Mutating a minibinder against a DinB-like domain-containing protein

The target is a DinB-like domain-containing protein from Gemmatimonadota.

Target sequence: MDARIAPLLDILKLNTRLFLNCLDGVDDETAQRRPGDSINNMTFIALHLVDARCYLARYVGLDHENPYKHLEDVTSIDEMEEFPALAELRAAWSDVSERLVARFPALSDAVLGNESAQQFPVDDGTVLGGIAFLLEHEAFHIGQLALLRKHFGLGAMSYPG

Starting binder sequence: NRAFRFIKKFYLKKYGTATDEEVERFIREMARKYGIEGDTVEELAEKLLEKFGFAIKAYQILN

A model of the two together, with the target as the first chain:
Amino acid sequence: MDARIAPLLDILKLNTRLFLNCLDGVDDETAQRRPGDSINNMTFIALHLVDARCYLARYVGLDHENPYKHLEDVTSIDEMEEFPALAELRAAWSDVSERLVARFPALSDAVLGNESAQQFPVDDGTVLGGIAFLLEHEAFHIGQLALLRKHFGLGAMSYPG
Amino acid sequence: NRAFRFIKKFYLKKYGTATDEEVERFIREMARKYGIEGDTVEELAEKLLEKFGFAIKAYQILN
Repeated sequence: MDARIAPLLDILKLNTRLFLNCLDGVDDETAQRRPGDSINNMTFIALHLVDARCYLARYVGLDHENPYKHLEDVTSIDEMEEFPALAELRAAWSDVSERLVARFPALSDAVLGNESAQQFPVDDGTVLGGIAFLLEHEAFHIGQLALLRKHFGLGAMSYPG
Repeated sequence: NRAFRFIKKFYLKKYGTATDEEVERFIREMARKYGIEGDTVEELAEKLLEKFGFAIKAYQILN
């Protein structure tokens, strides 16, 4: 395993757990409430996180089917007609996350050093830089889930360590 | 065109207004900047989306 992927694998595993911890005990009614007109609900943020992990899976070379591909052009909660259930989102998250955890140790130094075909808002234009951005991006959204969880009176998420 | 509409949503969010002419000009300038070639605005938009698609989506969802 490349020494540079090891800490990113640890972050991937941590974010996998924190996503689930943020949603623990949250029902669909609560998750679909918006705390204000300019704020996403928990379900939309969870959907985006699942979508992003499915993207990351393909980005690192997995042939992973995104169950929400029909929503790929949705960029605002106001475009949503119907929300998936959290149970469905948790299942999709766990599925793609298992594949990513297995995939990361197999990423070679040569692959990580390749120029990324996709452009991300980071200075490192390699595949490694893209992975780092995508993990940073999901931590940001997990923070939004944790905040909303507290806002709705469900307390702090479990955070090991 | 799907790619054009996707980029138009990004343009509107970033700049506050978005006519088709403004978005077309933006697409052609970005294509030139990144060496992307195509015969139509629609083709250029598709190629730009392929290169920047997730970053555009992330920006729109964050903002």

Every structure and every effect described here comes from comparing computed models, and none has been measured.

Round 1. The phenylalanine 54 to leucine variant is predicted to bind less avidly than the starting design, our first incumbent. From the binder's third helix, Phe54 sits among the target's His48, Ala52, Tyr55, Phe120, Leu134 and His137. The leucine variant cannot be placed reliably, so its contacts are unknown, but leucine probably fills this hydrophobic, aromatic pocket less well than a broad ring.

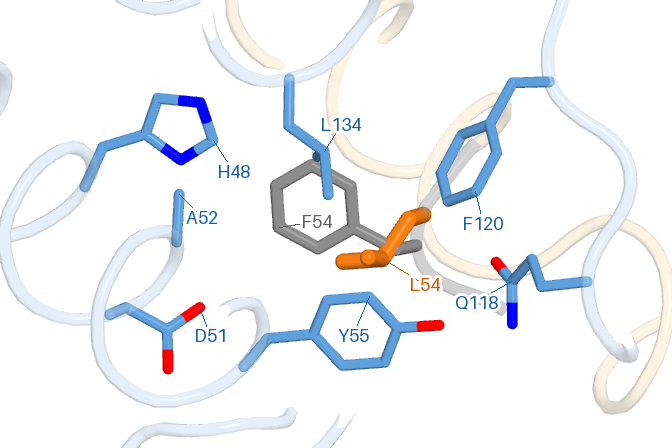
Phenylalanine 54 to leucine, with the old side chain in gray, the new one in orange and target residues, including His48, Tyr55, Phe120 and Leu134, in blue. These views use one predicted model apiece and draw its polar contacts as dashes; the description keeps to bonds found in a majority of the models.

Round 2. After mutation of glutamine 60 to valine, the binder is predicted to bind more loosely. Gln60, also in the third helix, lies against the target's Thr75 and hydrogen-bonds to it. The variant's position on the target is uncertain. Valine is shorter, has no polar group and branches at the beta carbon, which helices tend to dislike; any of these could matter.

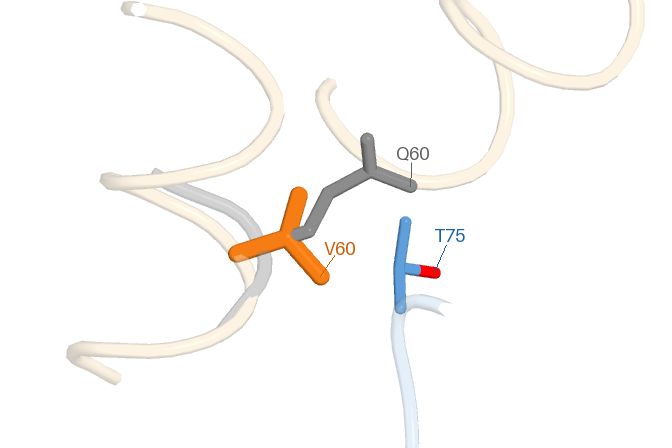
Glutamine 60 to valine, beside the target's Thr75.

Round 3. Changing phenylalanine 6 to proline is expected to lower affinity sharply. Phe6 extends from the binder's first helix to rest on Asp73 and Thr75 in a target loop. No dependable arrangement emerges for the variant. Proline both removes the ring and lacks the backbone NH that a helix needs, so we cannot separate lost packing from a distorted helix.

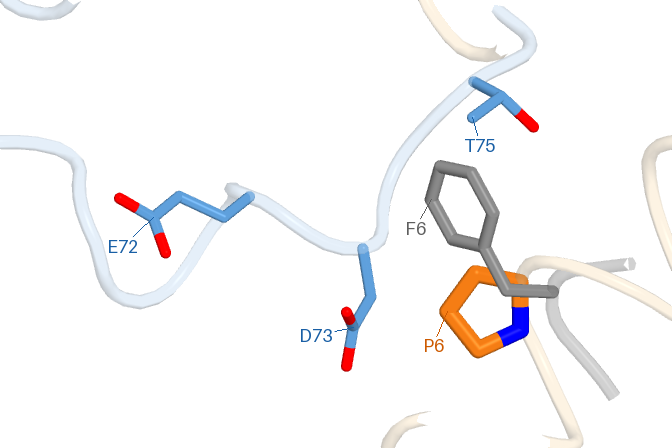
Phenylalanine 6 to proline, with the target's Glu72, Asp73 and Thr75.

Round 4. The lysine 9 to asparagine variant is predicted to be a much weaker binder than the incumbent. Lys9, a turn further along the first helix, hydrogen-bonds to the target's Thr75 and the backbone of Asp73, and forms a salt bridge with Glu79. The modelled complex becomes too uncertain to read, but a short, neutral amide seems a poor substitute for a long cation on this acidic surface.

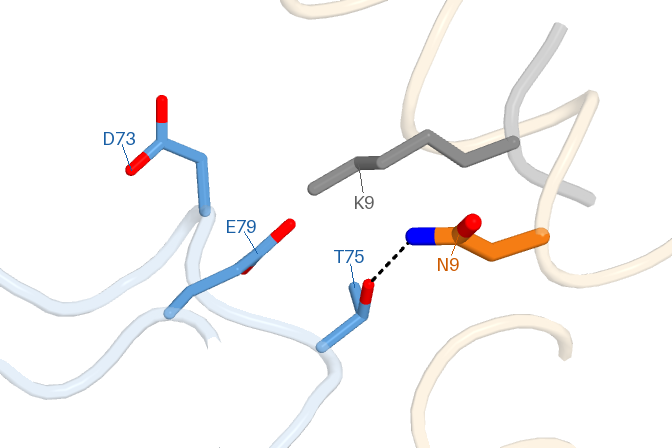
Lysine 9 to asparagine, with the target's Asp73, Thr75 and Glu79.

Round 5. If we change isoleucine 61 to glutamine, the binder is predicted to bind worse. Near the end of the third helix, Ile61 nestles against the target's Phe44, His48 and Thr75. There is no trustworthy placement for the variant. My reading is that this niche suits a compact hydrocarbon, whereas an amide would have to shed water to enter it.

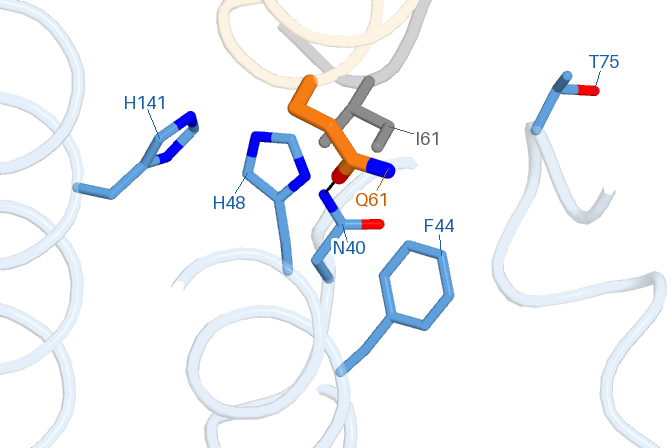
Isoleucine 61 to glutamine, with target residues including Phe44, His48 and Thr75.

Round 6. Mutating glutamine 60 to methionine stabilizes the modelled complex, and this variant becomes the incumbent. Methionine still lies against the target's Thr75 but makes no hydrogen bond to it, so that bond is evidently dispensable. A flexible, unbranched, nonpolar chain may cover the threonine at less cost in desolvation. The gain comes even though the binder's Phe54 loses contact with the target's His48, and its Leu62 with His141.

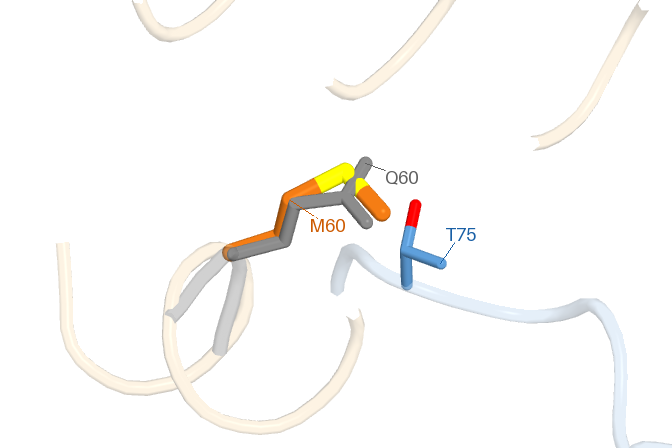
Glutamine 60 to methionine, beside the target's Thr75.

Round 7. The leucine 62 to phenylalanine variant is expected to bind about as well as the incumbent, so we keep leucine. This residue lies in the binder's short tail, just past the third helix, and either side chain leans on the target's Phe140. The larger ring finds no new partner, which suggests that extra hydrophobic bulk buys little here.

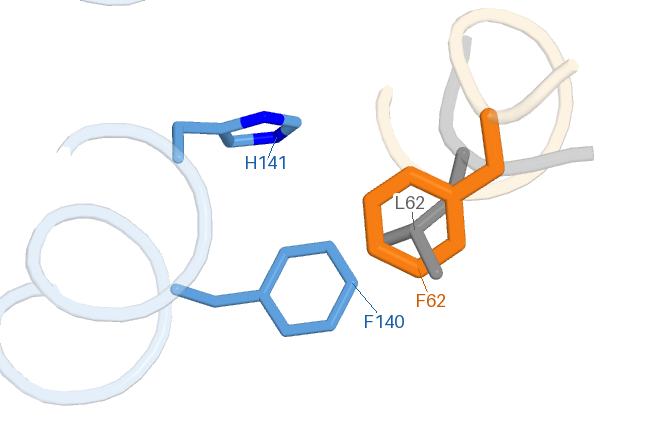
Leucine 62 to phenylalanine, with the target's Phe140 and His141.

Round 8. With isoleucine 61 changed to serine, the binder is predicted to bind far more loosely. In the incumbent, Ile61 contacts the target's Phe44, His48 and Thr75, and its backbone hydrogen-bonds to Asn40. Serine retains only His48, to which it now makes a hydrogen bond, and the binder's Phe54 also slips away from the target's Phe120 and Phe133. Taken with the glutamine result, this suggests that polar groups cannot replace nonpolar packing at this position.

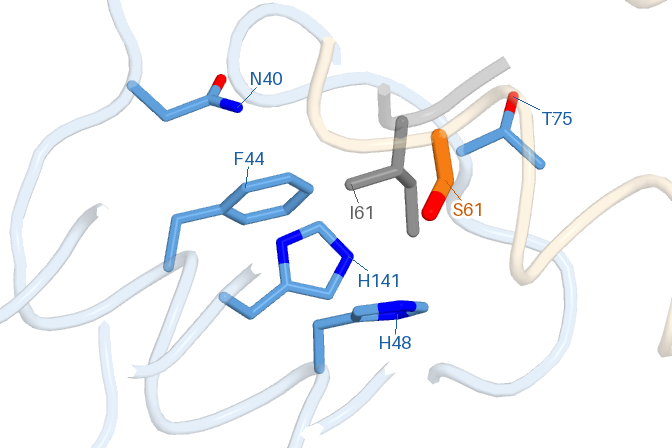
Isoleucine 61 to serine, with target residues including Asn40, Phe44, His48 and Thr75.

Round 9. Mutation of lysine 51 to alanine is expected to leave affinity intact, and the incumbent stands. Lys51, in the third helix, rests against the target's Gln119, and the two residues are hydrogen-bonded main chain to main chain. Alanine gives up the packing but keeps that bond, so the lysine's length and charge appear to contribute little.

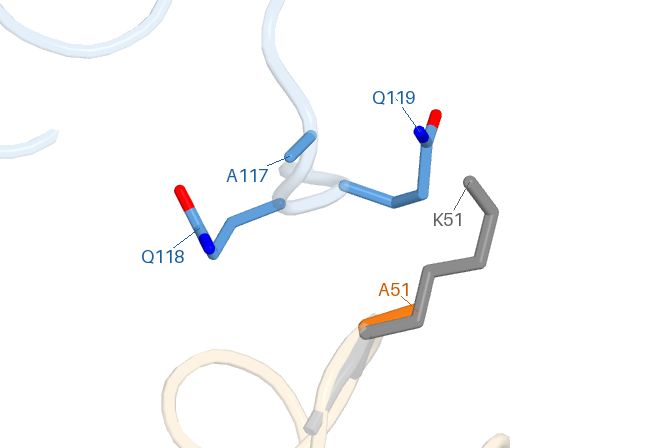
Lysine 51 to alanine, with the target's Ala117, Gln118 and Gln119.

Round 10. Methionine 60 to isoleucine gives a far weaker predicted binder than the incumbent. Isoleucine still touches the target's Thr75, but the binder's Phe6 loses its contact with Asp73 in the same target loop. Hydrophobicity alone is apparently not enough. Valine and isoleucine both branch at the beta carbon, unlike glutamine and methionine, so I suspect that bulk near the backbone disturbs the helix or its fit against this loop.

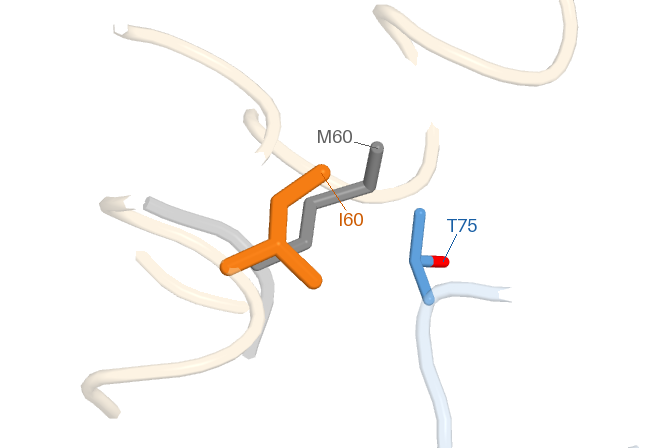
Methionine 60 to isoleucine, beside the target's Thr75.

Round 11. If leucine 62 becomes glutamine, the binder is predicted to bind better, and we carry this mutation forward alongside Met60. Glutamine lies against the target's Phe140 just as leucine does, so the contacts do not explain the gain. Perhaps a tail position is exposed enough to favor a polar tip, which would also fit phenylalanine's lack of effect.

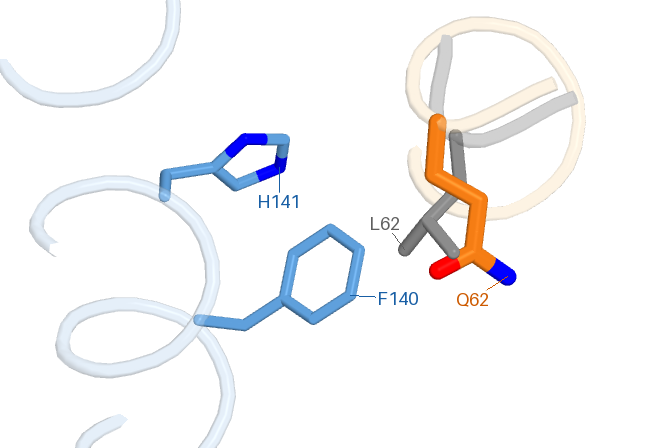
Leucine 62 to glutamine, with the target's Phe140 and His141.

Round 12. Changing alanine 55 to tyrosine destabilizes the predicted complex, so alanine stays. The binder's Ala55, in the third helix, only grazes the target's Gln119 and Pro121. Tyrosine makes fuller contact with Pro121, ordinarily a good partner for a ring, so the loss is not obvious from the contacts. The added bulk may be awkward right beside the binder's Phe54.

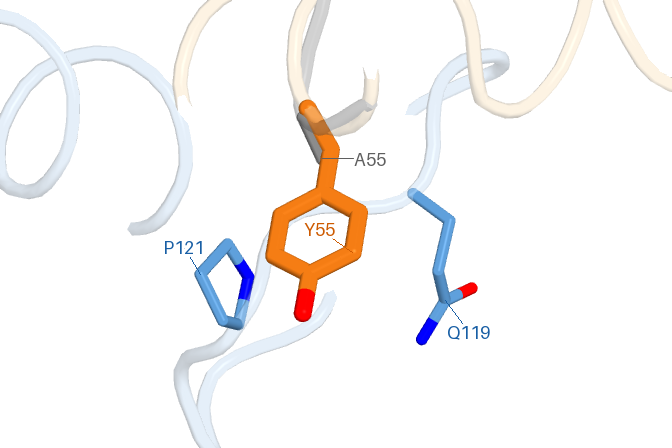
Alanine 55 to tyrosine, with the target's Gln119 and Pro121.

Round 13. The phenylalanine 54 to serine variant is predicted to bind much less avidly than the incumbent. The ring here touches the target's Ala52, Tyr55, Phe120, Phe133, Leu134 and His137. Serine keeps Tyr55 and Phe120 and adds a hydrogen bond to Gln118, but reaches none of the others. As with leucine, the simplest inference is an underfilled pocket, and the new bond does not make up for it.

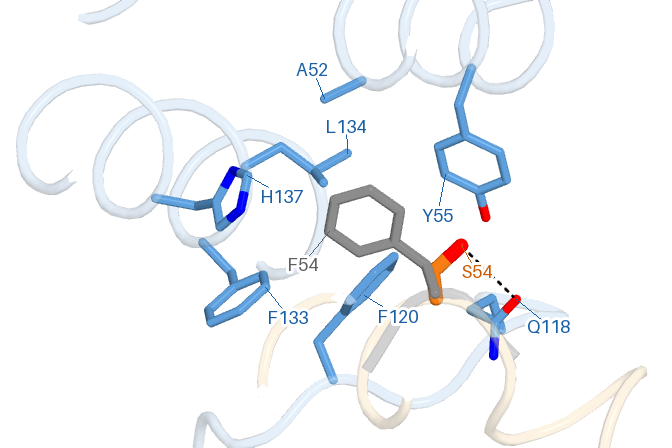
Phenylalanine 54 to serine, with target residues including Tyr55, Gln118, Phe120, Phe133 and Leu134.

Round 14. After mutation of lysine 9 to glycine, the binder is expected to bind far more loosely. Glycine makes no persistent contact with the target, so the hydrogen bonds to Asp73 and Thr75, the packing against Thr75 and the salt bridge to Glu79 all go. The binder's Phe6 also parts from Asp73. Lys9 may help seat the first helix, although glycine could also loosen the helix itself.

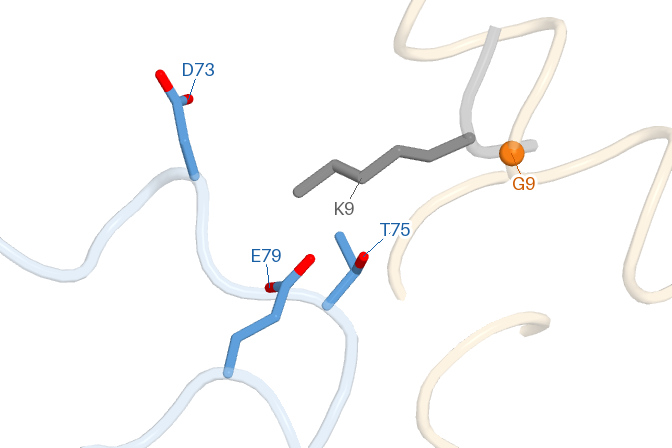
Lysine 9 to glycine, with the target's Asp73, Thr75 and Glu79.

Round 15. Replacing lysine 9 with leucine is expected to lower affinity greatly. Leucine merely brushes the target's Thr75 and Glu79, with none of lysine's polar interactions. Elsewhere, the binder's Phe6 loses the target's Asp73, and its Gln62 loses Phe140. Since leucine is comfortable in helices, the likelier thread linking it to asparagine and glycine is the loss of a positive, hydrogen-bonding group on a long arm.

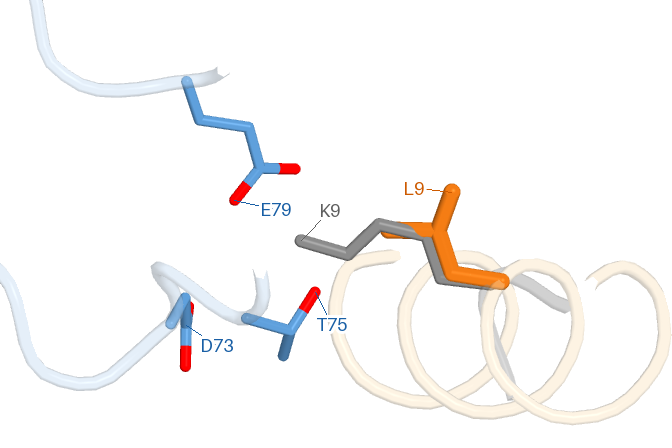
Lysine 9 to leucine, with the target's Asp73, Thr75 and Glu79.

Round 16. Arginine 2 to glutamine makes a weaker predicted binder than the incumbent, which is retained. At the start of the first helix, Arg2 lies along the target's Asp73 and forms a salt bridge with it. Glutamine, shorter and uncharged, makes only glancing contact with that aspartate. This again suggests that the acidic loop is best met with positive charge.

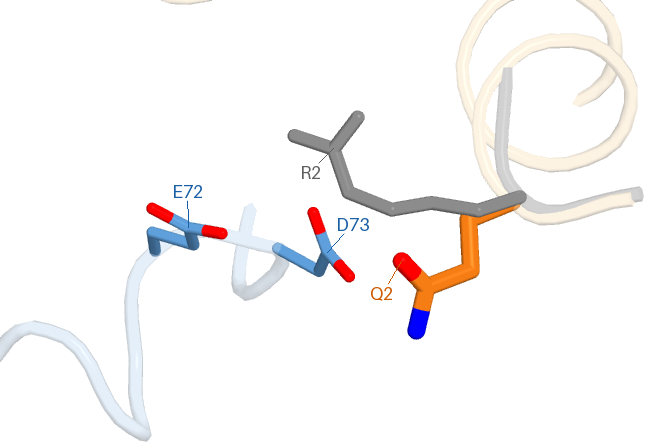
Arginine 2 to glutamine, with the target's Glu72 and Asp73.

Round 17. If isoleucine 56 becomes methionine, the binder is predicted to bind better, and this variant takes over as the incumbent. Neither side chain at this third-helix position has a lasting contact with the target, and a hydrogen bond from the backbone of the binder's Glu50 to the target's Gln118 is actually lost. The contacts therefore leave the gain unexplained. Methionine may suit the helix or the binder's own packing better, but that is conjecture.

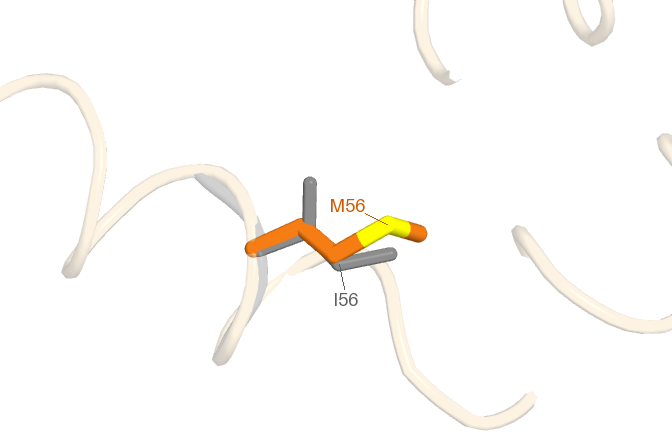
Isoleucine 56 to methionine, with no target residue near enough to be drawn.

The best design overall combines glutamine 60 to methionine, leucine 62 to glutamine and isoleucine 56 to methionine. It is predicted to bind far better than the starting design, and its interface is modelled with confidence.

Final binder sequence: NRAFRFIKKFYLKKYGTATDEEVERFIREMARKYGIEGDTVEELAEKLLEKFGFAMKAYMIQN

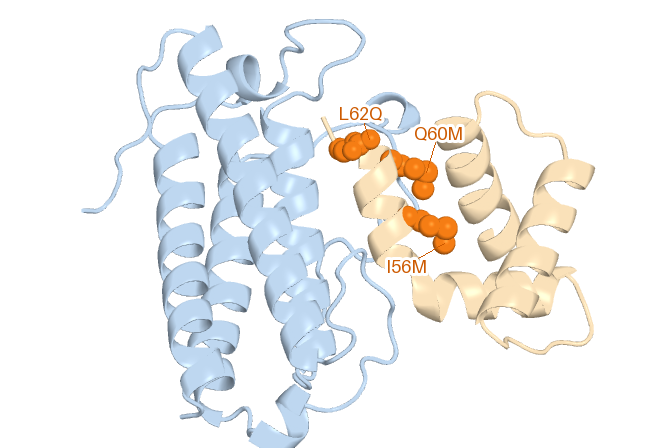
The final complex, with the target in pale blue, the binder in pale orange and the side chains that differ from the start as orange spheres.

What the predictions favor against this target is nonpolar anchoring from the third helix, combined with positive charge from the first. Binder position 54 wants a large aromatic ring for the pocket around the target's Tyr55, Phe120, Phe133 and Leu134, and position 61 wants a hydrophobe such as isoleucine against Phe44, His48 and Thr75. Along the target's acidic stretch, the models prefer the binder's Arg2 at Asp73, its Phe6 across Asp73 and Thr75, and its Lys9 reaching Asp73, Thr75 and Glu79. The binder's Lys57 fits the same theme, forming a salt bridge with the target's Asp51 and a hydrogen bond to the backbone of Glu72, though it is untested by mutation.

Around these anchors, binder position 60 favors a long, unbranched side chain over the target's Thr75, with methionine the best of those tried. Position 51 seems to need only its backbone bond to the target's Gln119. Methionine at 56 and glutamine at 62 are favored for less clear reasons: neither has a firm target contact in the final model, where the tail is held by the binder's Asn63, hydrogen-bonded to the target's Ser38 and Gln144.

The predictions argue against shrinking binder residue 54, making 61 polar, removing the charge at 2 or 9, or introducing proline at 6, beta branching at 60 or a bulky ring at 55. In these models, a new hydrogen bond is a poor trade for a well-filled hydrophobic site.